The target is a Cupin 2 conserved barrel domain-containing protein from Candidatus Kaiserbacteria: MEKHVIVRKGEISEMLASPSNPGKKMFPPFGGFEGQKSAFRLLEDTTVSNSPEIHETEGDLWLCLQGEVQFTCGGTLTEPQEVAPNEISGRAIEGSETMTLHEGDWLWIPPGVAHMHAAEKTTRLIIIKIPGLTKS

The starting binder is a nanobody, numbered sequentially along its chain: EVQLVESGGGLVQPGGSLRLSCTTSTSIFKVLLMGWYRQAPGKQRELVASITSRGKIRYADSMKGRFTISRDNARNTVFLEMNNLTTEDTAVYYCNAILSFEGSLFFDYWGQGTQVTVSS

In silico complex, binder last:
Amino acid sequence: MEKHVIVRKGEISEMLASPSNPGKKMFPPFGGFEGQKSAFRLLEDTTVSNSPEIHETEGDLWLCLQGEVQFTCGGTLTEPQEVAPNEISGRAIEGSETMTLHEGDWLWIPPGVAHMHAAEKTTRLIIIKIPGLTKS
Amino acid sequence: EVQLVESGGGLVQPGGSLRLSCTTSTSIFKVLLMGWYRQAPGKQRELVASITSRGKIRYADSMKGRFTISRDNARNTVFLEMNNLTTEDTAVYYCNAILSFEGSLFFDYWGQGTQVTVSS
């Protein structure tokens, strides 16, 4: 049986103070999530982007904790390819909106919405995946 | 860190065969999809074949059943067996992998490419 977990400010602050390197980095689950699926992920992007994607049955709740990040949302994936059940990847997004998240900004991306993000410098983000949703 | 290591390209005569391989190394990501693309001089990069970790395969229509993709999940290695090669198959062949962390974030990685040259 999984248990409730508290994530303390100090644990997050220590991760945010760590040095960065070019590339993508995913911090391990916070201490209380060992052996359990973590509800929270801290992602660090330095001078990179992810590939365009659609999640058909889950939403993404993003928070920018540090730095800046560009998100591209909406529109249509080019060269779409199912990479797992209900998960689609593509080469690019056409007809989308691009926006910059600054520290403290939240972004909700519903199921079915094409999206990607990119960082020129270091950004640190929280991603919370909300399962069991259907495309609206 | 993610690394894609390709091998198996080279020079072959028409009617010949080659086997390409590509290994994706990663300690924390799941490799969802691996595949091969090719780019001939003056043309756009095109899909050759792809295969998911669950074994779902896609071939480009133009491969006419001459190419076979397969995958070793334990080693994150994808193979492309190319038979009855013609000069029109001459191209740089690129390994592609789509990775995820716990099914959430997708990352698209490409190899440096391996040259396949079909000539007499």

The site lies mostly on target strands. The binder's CDR3 covers hydrophobic M26, L43 and I127 amid charged K24, R41, E53 and K129, while CDR1 and CDR2 meet the target's Q81 to P85 stretch. All structures and effects on binding are computed predictions, not measurements. Replaced residues belong to the binder, and their contact partners to the target.

The first step is L32F+R58Y. L32 rests on V83, and R58 grazes P80 and Q81. With this pair, the binder likely ranks below the start, which remains the current lead. No reliable pose emerges to show why.

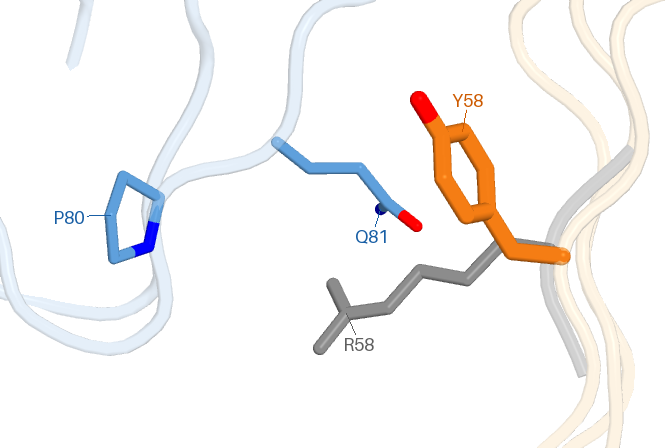
R58Y overlaid on the earlier pose near target P80 and Q81, with the old side chain gray, the new one orange and the target blue. Dashes in these pictures mark polar contacts in a single prediction; the description keeps to bonds found in a majority of the models.

L105V+F106H changes a leucine lying against L43, W62 and I127, and a ring against E53, H55, V83 and E87. What it produces is essentially unaltered predicted binding, so the lead stays. V105 meets M26, I127 and K129, and H106 hydrogen-bonds to E87, perhaps offsetting the contacts given up.

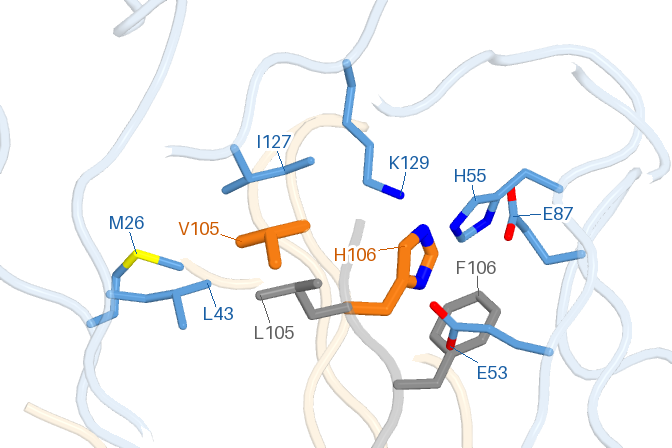
L105V+F106H among target M26, E87, I127 and K129.

F101R+L105D replaces that same leucine and a ring touching M26 and R41. When it is applied, contact with the target should strengthen greatly, and this becomes the current lead. R101 forms a salt bridge with D45 and hydrogen-bonds to the backbone of K25 and E44, while D105 settles against target N50 and H117. The arginine's network plausibly outweighs the like charges now adjacent (R101 with K24, D105 with D45), though neither replacement is tested alone.

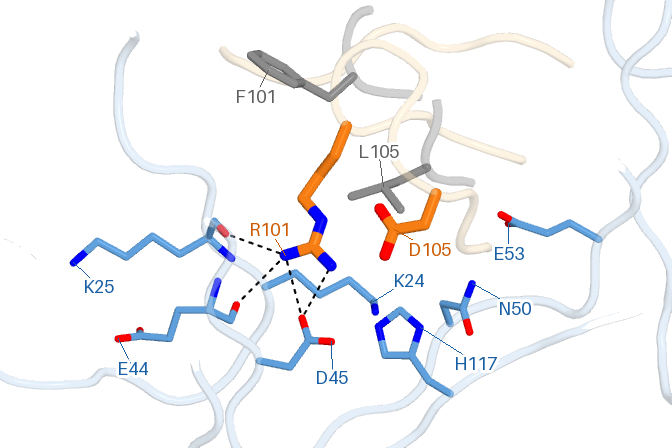
F101R+L105D with target K25, E44, D45, N50 and H117.

In L32I+F106P, both old side chains touch V83, and the F106 backbone hydrogen-bonds to S51 and E53. The binder likely ranks far below the current lead. Its placement is uncertain, but proline lacks an amide hydrogen and could break that backbone pairing.

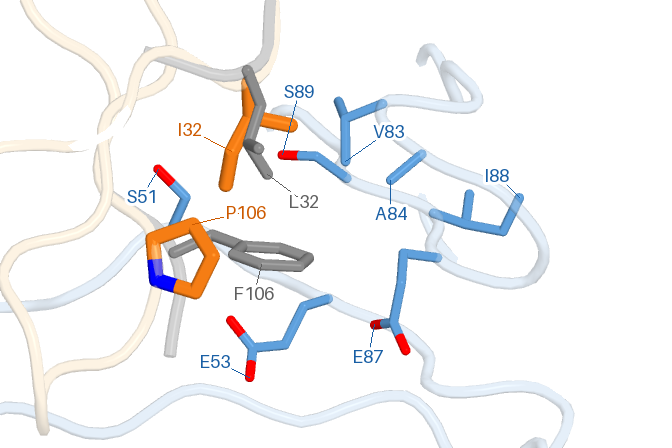
L32I+F106P overlaid on the earlier pose near target S51, E53 and V83.

D105P+F106I alters the aspartate against target N50 and H117, and the ring against E53, V83 and E87. The expected result is much weaker binding. No dependable pose is found; proline beside a beta-branched residue may distort the loop.

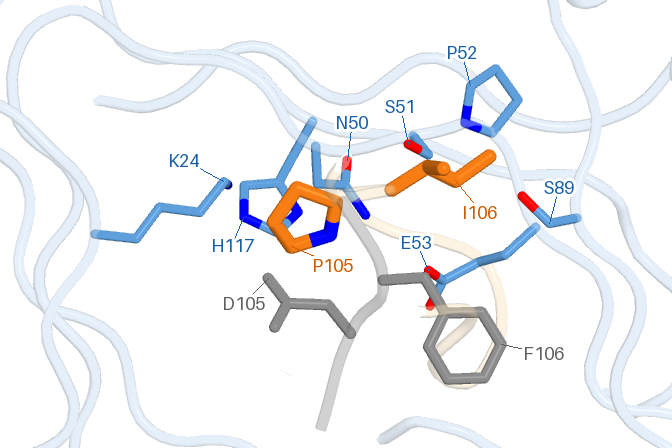
D105P+F106I overlaid on the earlier pose near target N50, S51, E53 and H117.

Next comes S104L+D108S. S104 touches I127, while D108 hydrogen-bonds to S51 and pairs with R91. Contact with the target should strengthen, and both replacements are carried forward. L104 keeps a backbone bond to K129 and lies against R41, I127 and K129, whereas S108 only brushes S51. Leucine suits the long aliphatic stems of arginine and lysine, which may more than repay the lost salt bridge.

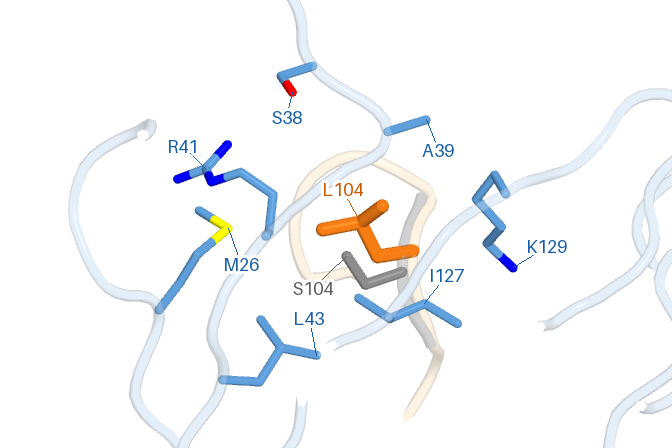
S104L among target R41, I127 and K129.

F29Y+E102D changes a ring grazing K24 and a glutamate salt-bridged to R41. With it, the binder likely falls far below the current lead. Y29 has no stable contact, D102 trades the salt bridge for a backbone bond, and binder R101 loses D45. The shorter acid probably cannot reach R41's charge and shifts the loop.

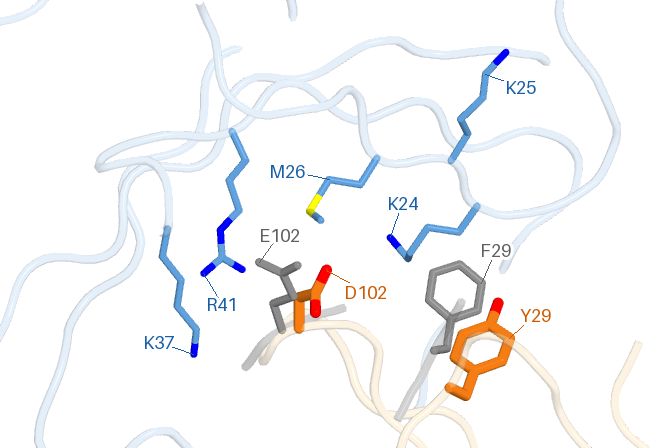
F29Y+E102D with target K24, M26 and R41.

L32F+R101Q+L104V involves L32 on V83, R101 bridging to D45, and L104 on R41, I127 and K129. What it produces is far weaker predicted binding. Without a trustworthy pose, the loss cannot be assigned among the three.

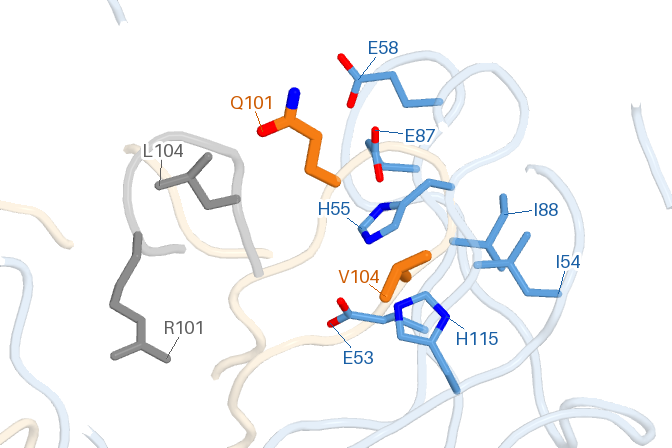
R101Q+L104V overlaid on the earlier pose, with target E53, H55 and E87.

L33G+F106T replaces a leucine on Q81 and V83, and the ring on E53, V83 and E87. When it is applied, contact should weaken. G33 makes no lasting contact; T106 keeps the backbone bonds and adds a hydrogen bond to E53, which apparently does not make up for the missing packing.

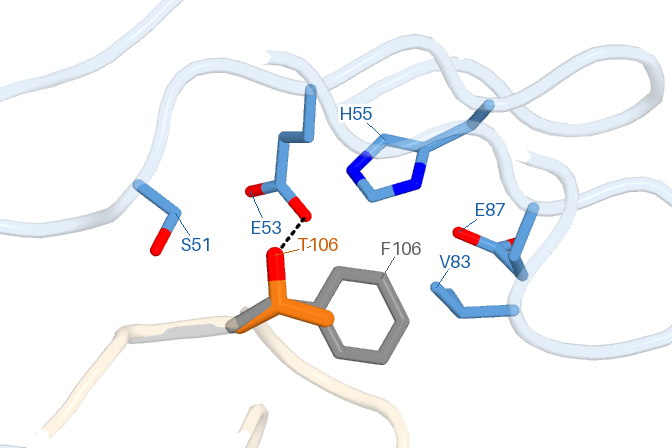
F106T beside target S51, E53, V83 and E87.

In S50N+G103Y+Y109E, S50 hydrogen-bonds to Q81, G103 skims K129, and Y109 has no regular partner. The binder likely ranks above the current lead and takes its place. Binder N50 still bonds to Q81, Y103 makes only glancing contacts, and E109 stays free. Binder R58 moves its hydrogen bond from P80 to Q81, which binder Y37 releases. That rearrangement may help, but the contacts do not clearly explain the gain.

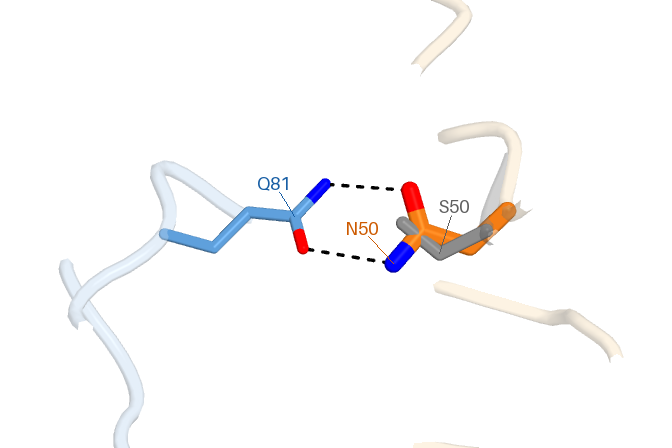
S50N beside target Q81.

L33A+R101T+E102P changes the leucine on Q81 and V83 and the residues bridging to D45 and R41. Much weaker binding is predicted. A33 hardly reaches V83, T101 and P102 keep only M26, and binder L104 leaves R41 and I127. New contacts from binder Y103 seem a poor exchange for these and the salt bridges.

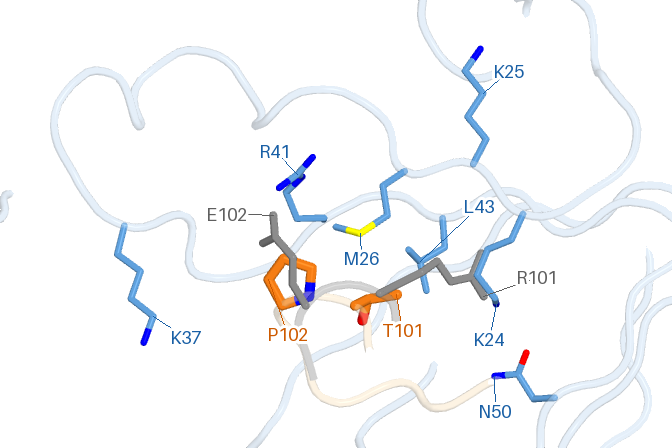
R101T+E102P with target K24, M26, R41 and L43.

L33W+F107L again alters the leucine on Q81 and V83, along with a ring resting on K24. Contact should weaken sharply. The complex is not modelled reliably, so crowding by tryptophan and lost cover over K24 are only possibilities.

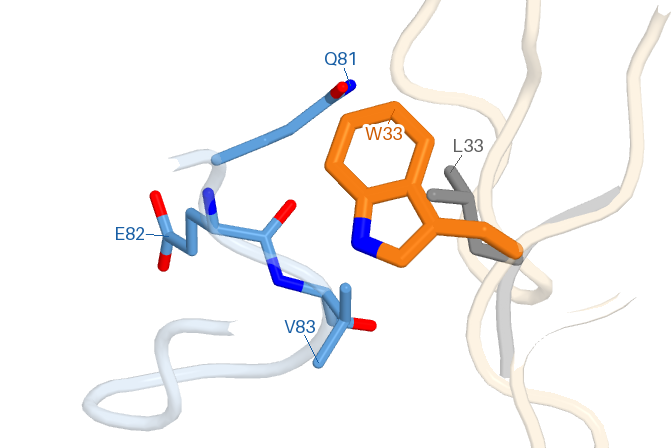
L33W overlaid on the earlier pose near target Q81, E82 and V83.

L33Y+L104S replaces two leucines, one on Q81 and V83, the other on R41, I127 and K129. The binder likely ranks far below the current lead. Y33 keeps the same partners, but S104 retains only its backbone bond to K129. Together with the earlier S104L step, this suggests that hydrophobic bulk at 104 matters.

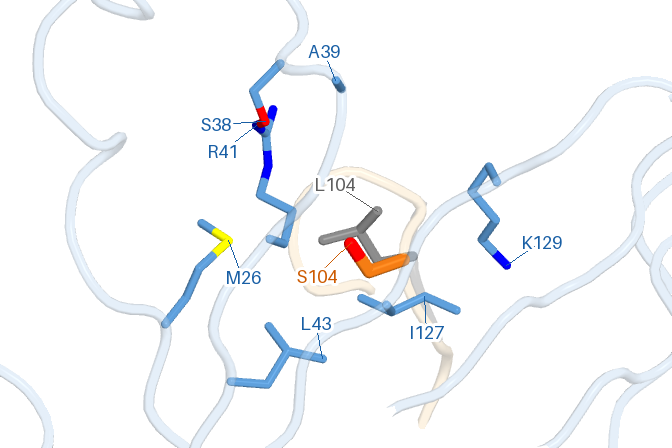
L104S among target R41, I127 and K129.

In F29L+R54Y, F29 now lies against K24, and R54 against P85. What this produces is much weaker expected binding. Y54 adds contacts with E82 and A84, yet L29 disengages, binder T52 leaves V83, and binder R58 loses its bond to Q81. The local gain probably comes at the expense of neighboring contacts.

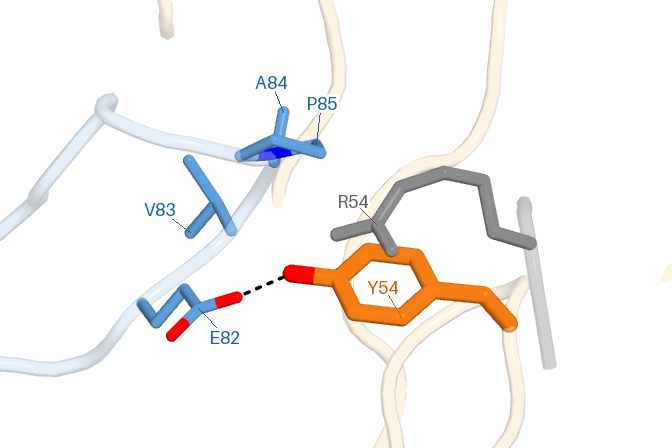
R54Y beside target E82, A84 and P85.

R101K+S108L changes the arginine bonded to D45, K25 and E44, and a serine just reaching S51. Contact should weaken greatly. No credible pose results. Lysine keeps the charge but may fail to reproduce the guanidinium group's hydrogen bonds, although L108 could also be responsible.

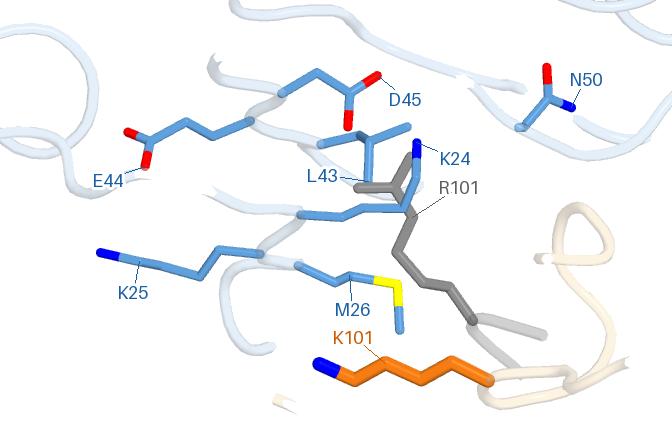
R101K near target K25, E44 and D45.

R58S+R101Q replaces one arginine bonded to Q81 and another bonded to D45, K25 and E44. With it, the binder likely ranks far below the current lead. S58 scarcely meets Q81, and Q101 holds no consistent contact, suggesting that a neutral amide cannot stand in for arginine here.

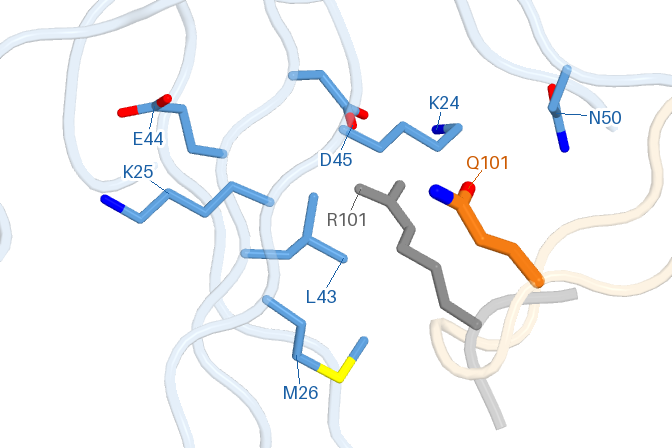
R101Q near target K24, K25, E44 and D45.

The best design carries S50N+F101R+G103Y+S104L+L105D+D108S+Y109E and is predicted to bind far better than the start, with a confidently modelled interface: EVQLVESGGGLVQPGGSLRLSCTTSTSIFKVLLMGWYRQAPGKQRELVANITSRGKIRYADSMKGRFTISRDNARNTVFLEMNNLTTEDTAVYYCNAILSREYLDFFSEWGQGTQVTVSS

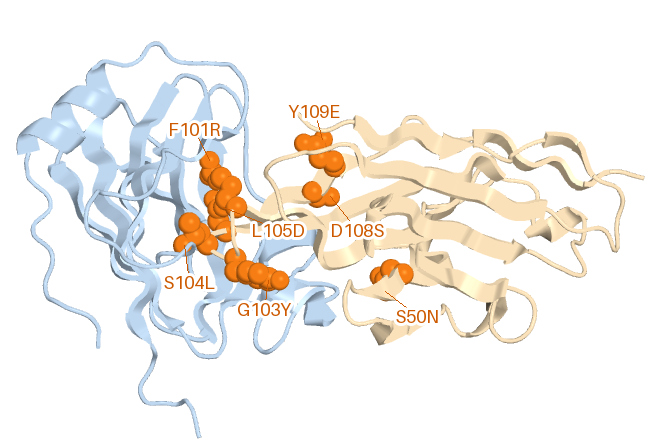
The whole final complex, with the target pale blue, the binder pale orange and side chains that differ from the start as orange spheres.

The predictions favor a CDR3 that combines matched charges with hydrophobic packing, though every step changes several residues, so single-position preferences are inferred. Binder position 101 wants arginine, reaching target D45 and the backbone of K25 and E44. Position 102 wants glutamate's length for R41, and 104 wants leucine against R41, I127 and K129. At 106, a ring is preferred, with the backbone free to pair with S51 and E53; histidine appears tolerated. Position 105 need not be hydrophobic.

Around that core, the favored binder keeps F29 and F107 on target K24, L32 and L33 on V83, and hydrogen-bonding side chains at 50 and 58 facing Q81. The predictions argue against prolines at 102, 105 or 106, against resizing L33, and against assuming that conservative replacements such as R101K or E102D are safe.